Researcher: The target is Caspase-1-A from Percomorphaceae: MAATLMENRTRFVDRCSKEVINQLLDDLLLDGIINDGEKESILEENNSRADKARNLIDVVRMKGDVPSMALINHLQQRDPMLHALLLGL

The starting antibody Fv, numbered sequentially along each chain, is: VH: EVQLQQSGAELVRAGSSVKMSCKASGYTFTRYYINWVKQRPGQGLEWIGYIRPANGETKYNEKFKGKTTLTVDKSSSTAYMQLRSLTSEDSAVYFCARNLLSIFLPVLGYWGQGTTLTVSS VL: DIQMTQTTSSLSASLGDRVTISCRASQDIFKMLNWYQQKPDGTVSLLIYYTSNLASGVPSRFSGSGSGTDYSLTISNLEQEDIATYFCQQYVWLPVTFGGGTKLEIK

Co-folded model of the target and the binder:
Amino acid sequence: MAATLMENRTRFVDRCSKEVINQLLDDLLLDGIINDGEKESILEENNSRADKARNLIDVVRMKGDVPSMALINHLQQRDPMLHALLLGL
Amino acid sequence: EVQLQQSGAELVRAGSSVKMSCKASGYTFTRYYINWVKQRPGQGLEWIGYIRPANGETKYNEKFKGKTTLTVDKSSSTAYMQLRSLTSEDSAVYFCARNLLSIFLPVLGYWGQGTTLTVSS
Amino acid sequence: DIQMTQTTSSLSASLGDRVTISCRASQDIFKMLNWYQQKPDGTVSLLIYYTSNLASGVPSRFSGSGSGTDYSLTISNLEQEDIATYFCQQYVWLPVTFGGGTKLEIK
């Protein structure tokens, strides 16, 4: 799954809204995939929506397949259209 | 040792409701999702939905929306499933199952023994 | 919803045989596939997750493989305790869906 996120990184960055980014960060924090410092870094050290999305997907995919699968499952809940786009529908 | 102990068999009349339980032990109850699965005799398995015990968040298979309500009691480490407006189609074995990991992945790592529900006319 | 198809509903084999159980998804599931074993007494346990990872305590004679839409569970050196029904399950698309099951019997 990490490789699938890498292949679709541009689509995620181009399409993921600010609200969905915030929802996914909260979901990943609750799962324990990211910690408070990582969430704050993504939100406070990146000014643009695109940079926040870039950092989010990169942090998750670099943590491996299990965190990447969790991102995909959360994304279906938060933005089903983007979920389908990333998985090639 | 992770254990999910389900309540005993139920025989109920059509049109009524039933609430079955799934008592968890051997782990921190609030850390893991609980799923519910239906198995009718001679048929496959159907996912009903899950509940996140930490905050009560639920997700239902659309097929079971309106039929089922999932709840938890954190103080007793017990998950509940209520089925309403029972018909013969609801006669089945119902399982609770805990996710393998604390993260959100529907990998059903630990299963209860099942509760048999028989709905009589 | 994603349909999971196990075309073989019942399979007979001899002790010591190598058995392969197939599972097909109606669309790509990106290896997000699990296998479960249901013993004759009705108890269910996880065998394999993420296509090929053995769950804790599962004998090494079990293995899984596949990609895209086509997946399989292989049991090498079939033993009496392997009498069970085997279900595949995908978890990339909600709702989570299961295959219809393959009942394994020993002749």

Every structure and effect on binding here comes from computation, not experiment.

What happens to binding if we go with VH P106→K and VL V92→M?

Modeller: It is predicted to get much weaker. VH P106 only grazes target N73, while the VL V92 backbone hydrogen-bonds to target H83. The variant yields no reliable bound structure, so neither substitution can be singled out. The starting design stays the template.

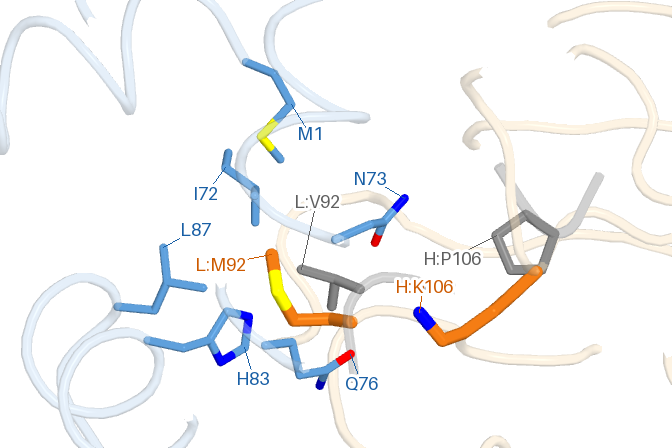
VL V92→M and VH P106→K near target N73, Q76 and H83, with old side chains gray, new ones orange and target residues blue. Each close-up shows one of several predicted models, with close polar atoms joined by dashes; some don't hold up in repeat predictions, and the text doesn't count them.

Researcher: How does a variant with VH F104→L and VL Q27→G stack up against the template?

Modeller: Ahead in predicted binding, so it becomes the template. VH L104 keeps the phenylalanine's packing on target N73 and H74 and its backbone hydrogen bond to D31, adding one to N73. The smaller side chain may let the loop settle better. VL G27 gives up contact with target L89.

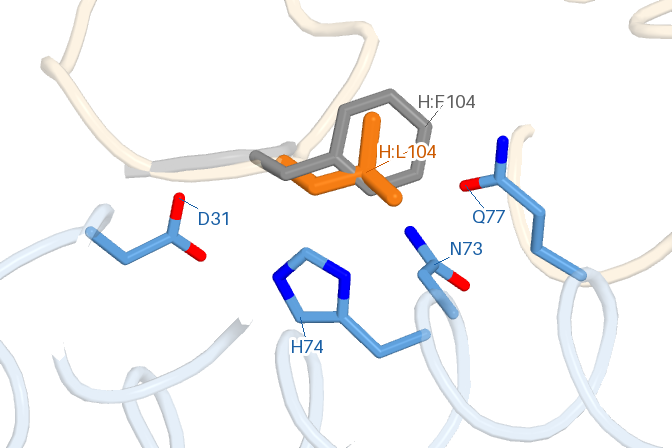
VH F104→L beside target D31, N73 and H74.

Researcher: If the template acquires VH L104→F, VH P106→F and VL F30→H, which way does binding move?

Modeller: Sharply downward, by prediction. VH F104 shifts to target V66 and M69, losing the backbone bonds to D31 and N73, and VH F106 hardly reaches the target. VL H30 adds a hydrogen bond to target L87's backbone. The rearranged VH loop may be the cost.

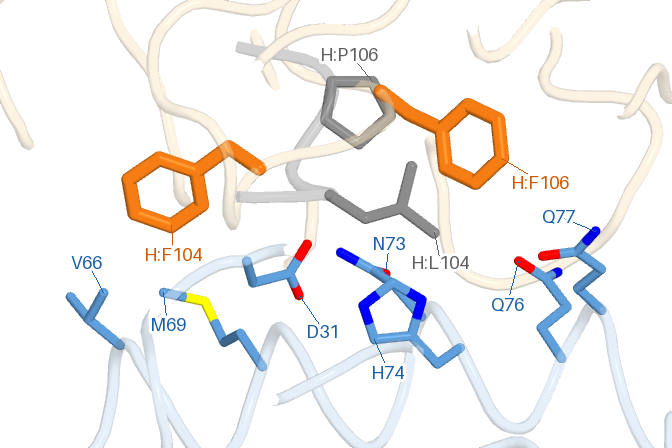
VH L104→F and P106→F with target D31, V66, M69 and N73.

Researcher: What happens with VH L105→Y, VL Y91→G and VL L94→V?

Modeller: Predicted binding weakens. VH Y105 packs on target M69 as leucine does, but VL V94 loses the backbone bond to target Q76, and VL V92 loses its bonds to Q76 and H83. Glycine at VL 91 may loosen that loop.

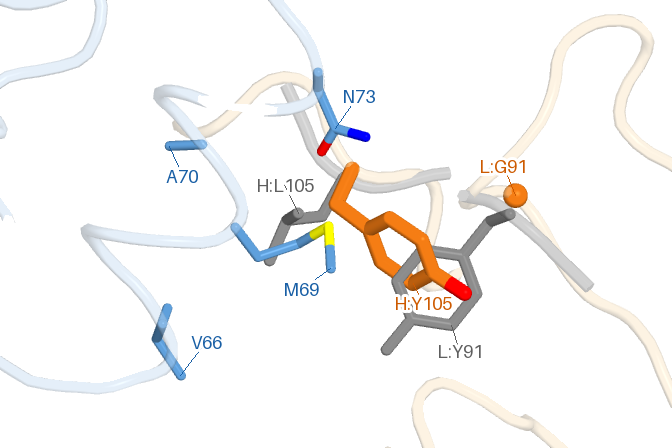
VH L105→Y and VL Y91→G near target M69 and N73.

Researcher: How does VH L101→W with VH L105→Y compare?

Modeller: Far behind in the prediction. The original leucines brush target V66 and pack on M69, respectively. Two larger rings may crowd this helix, but no dependable complex emerges to show it.

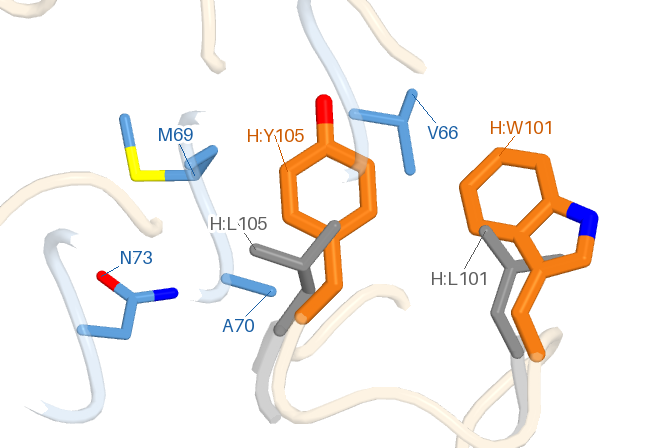
VH L101→W and L105→Y near target V66 and M69.

Researcher: Suppose the template takes VL M32→V and VL Y91→L. Where does binding go?

Modeller: Downward, most likely. VL V32 still packs on target M69, but VL L91 loses the tyrosine's light touch there, and the VL V92 bond to target H83 disappears. Smaller side chains may support that loop less well.

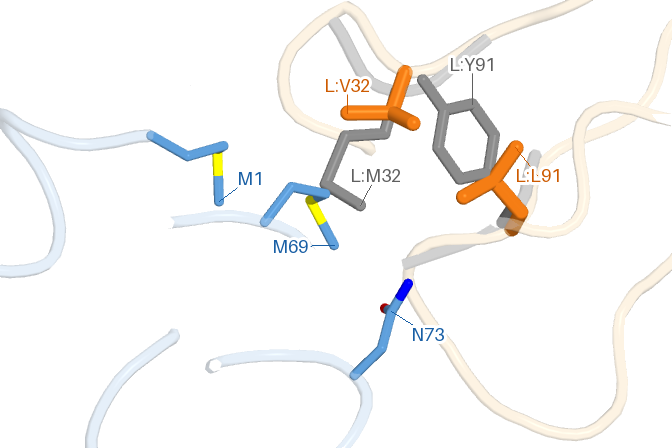
VL M32→V and Y91→L near target M1, M69 and N73.

Researcher: What if we go with VH R52→I and VH L104→Q?

Modeller: Binding is expected to weaken. Isoleucine keeps neither the arginine's salt bridge to target D31 nor its packing on L30. VH Q104 loses both packing and backbone bonding to target N73. Either loss could matter.

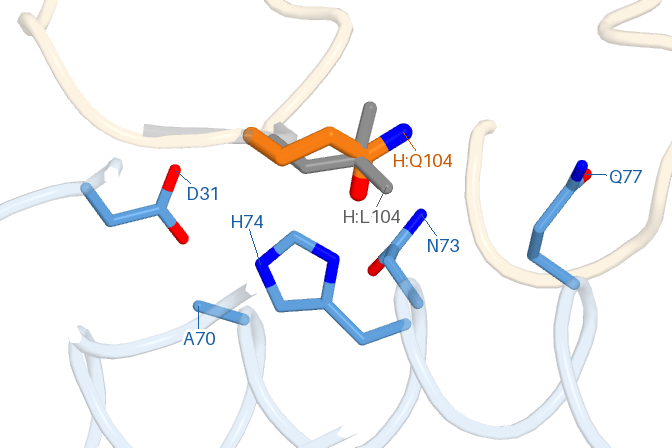
VH L104→Q beside target D31, N73 and H74.

Researcher: How does VL Y50→F with VL L94→I stack up?

Modeller: Behind, as modelled. VL I94 preserves leucine's contacts with target Q76, but VL F50 leaves M69, and VL V92 again loses its bond to H83. The tyrosine hydroxyl may help position the ring.

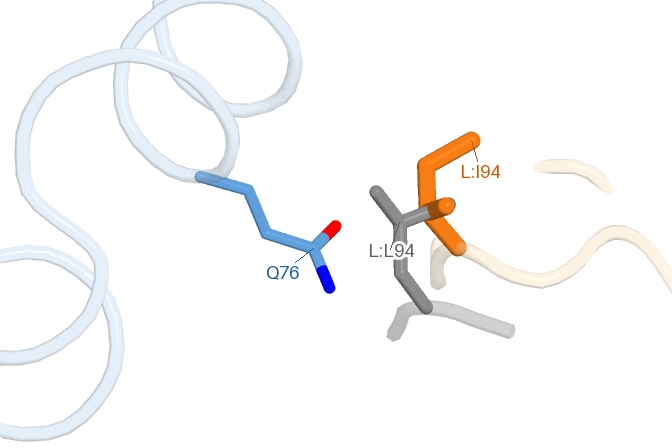
VL L94→I beside target Q76.

Researcher: With VH I103→P and VH P106→F, which direction would binding move?

Modeller: Strongly upward in the prediction, making this the template. VH P103 keeps target I33 and trades D31 and A70 for V66. VH F106 now packs on target N73, while VH L104 moves to V66, losing its backbone bonds. Since VH F106 also appears in a much weaker variant, its value probably depends on its neighbours, with proline perhaps setting the loop's shape.

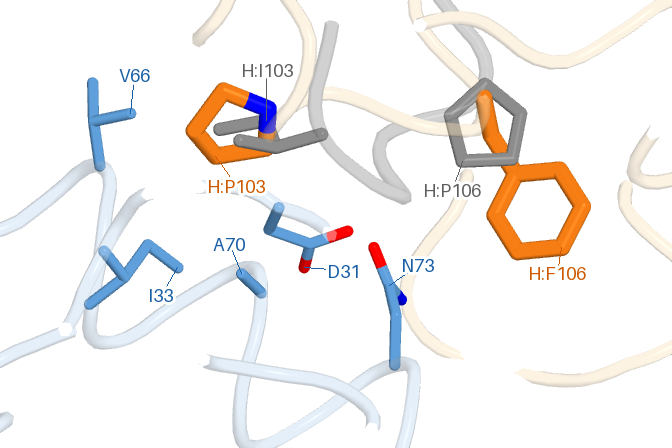
VH I103→P and P106→F with target I33, V66 and N73.

Researcher: What happens with VH Y50→F, VL Y91→R and VL L94→Q?

Modeller: Predicted binding gets much weaker. Lacking the hydroxyl, VH F50 loses the hydrogen bond to target Q77. VL R91 adds one to target N73, and VL Q94 keeps the Q76 contacts. Partly burying a charge could hurt, but the contacts alone don't explain so large a drop.

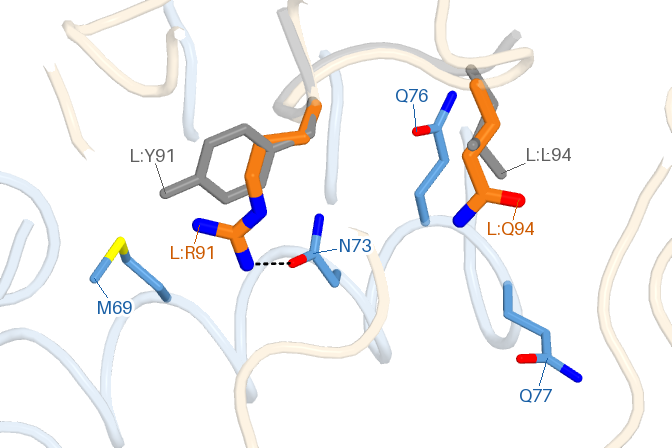
VL Y91→R and L94→Q near target M69, N73 and Q76.

Researcher: How does a variant with VH P103→I, L104→F and L105→A compare?

Modeller: Far behind in computed binding. VH I103 regains target D31 and A70, VH F104 reaches M69, and VH A105, like leucine, only skims N73. However, VH R52 loses target L30 and its D31 salt bridge, and VH F106 stops packing on N73. The loop change seems to unseat these neighbours.

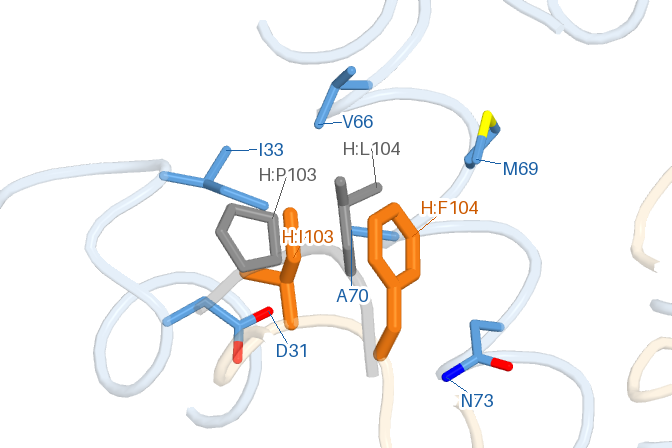
VH P103→I and L104→F with target D31, I33, V66 and M69.

Researcher: If the template acquires VH Y50→K, VL F30→Y and VL Y91→F, where does binding go?

Modeller: Probably nowhere, so the template stays. VH K50 still hydrogen-bonds to target Q77, VL F91 retains the M69 and N73 contacts, and VL Y30 adds a bond to L87's backbone. Preserving each role may explain the tolerance.

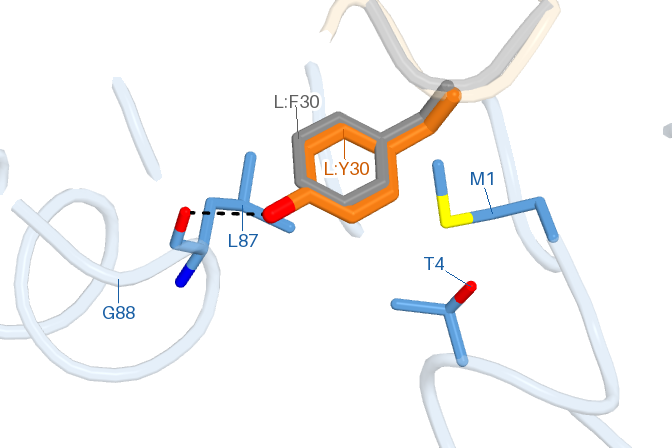
VL F30→Y beside target M1, T4 and L87.

Researcher: What happens if we go with VL G27→Q and VL V92→L?

Modeller: Predicted binding gets weaker. VL Q27 just reaches target L89, and VL L92 keeps the H83 bond while adding packing on L87. VL F30 loses target M1, so the extra bulk may displace it.

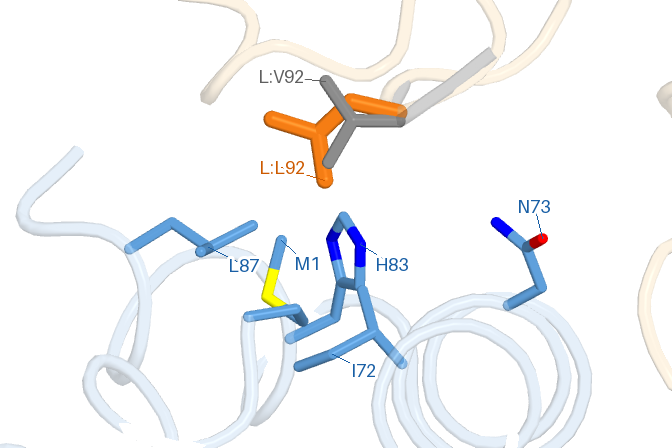
VL V92→L near target M1, H83 and L87.

Researcher: How does a variant with VH S102→P, VH L105→M and VL F30→H stack up?

Modeller: Ahead in the prediction, and it becomes the template. VH P102 gives up serine's hydrogen bond to target D31's backbone but may stiffen the loop. Flexible VH M105 packs on target N73, which leucine only skims. VL H30 trades packing on target M1 and T4 for a bond to L87's backbone. The credit can't be divided.

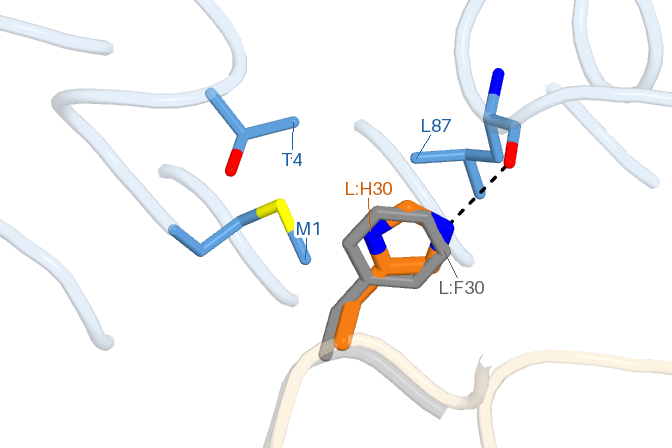
VL F30→H beside target M1, T4 and L87.

Researcher: And with VH Y33→H and VL Y50→R, which way would binding move?

Modeller: Downward, most likely. VH H33 still brushes target D31 but no longer H74. VL R50 keeps target M69 but loses the tyrosine's packing on M1 and D65 and its bond to M1's backbone. A ring bearing a hydroxyl seems to suit this spot better.

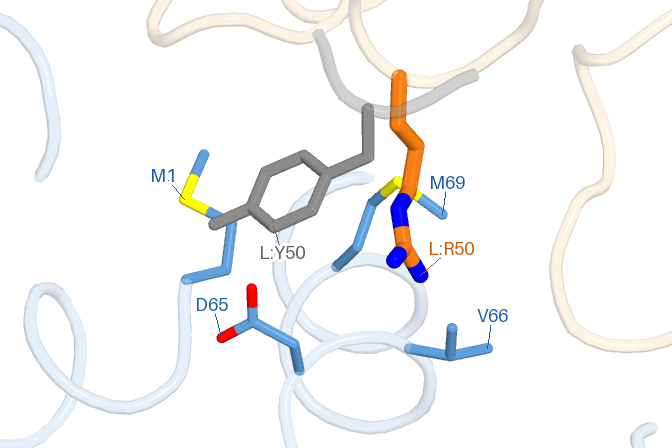
VL Y50→R near target M1, D65 and M69.

Researcher: Which design comes out best overall?

Modeller: The template carrying VH S102→P, I103→P, F104→L, L105→M and P106→F, with VL Q27→G and F30→H. Its modelled interface is confident, and its predicted binding far exceeds the start's: VH: EVQLQQSGAELVRAGSSVKMSCKASGYTFTRYYINWVKQRPGQGLEWIGYIRPANGETKYNEKFKGKTTLTVDKSSSTAYMQLRSLTSEDSAVYFCARNLLPPLMFVLGYWGQGTTLTVSS VL: DIQMTQTTSSLSASLGDRVTISCRASGDIHKMLNWYQQKPDGTVSLLIYYTSNLASGVPSRFSGSGSGTDYSLTISNLEQEDIATYFCQQYVWLPVTFGGGTKLEIK

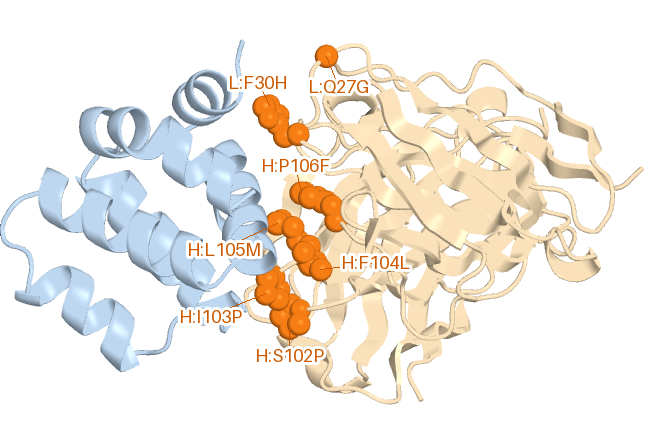
The final complex, with the target pale blue, the binder pale orange and side chains that differ from the start as orange spheres.

Researcher: What does this target want from a binder?

Modeller: The predictions favor a nonpolar, probably stiff VH loop at 102–106: prolines first, P103 and L104 covering target I33 and V66 between them, then methionine and phenylalanine against N73. Beside it, they favor VH R52 pairing with target D31 and a hydrogen-bond donor at VH 50 for Q77.

In VL, they favor Y50 and M32 against target M1 and M69, an aromatic ring at 91, and H30 and W93 on L87. VL V92 and L94 supply backbone bonds to target Q76, with V92 also reaching H83.

Since substitutions come in groups, the cautions are inferences. The predictions weigh against aromatic bulk at VH 104 or 105, replacing VH R52 or VL Y50, and changes that loosen VL 91–94. Extra contacts alone are no sign of stronger predicted binding.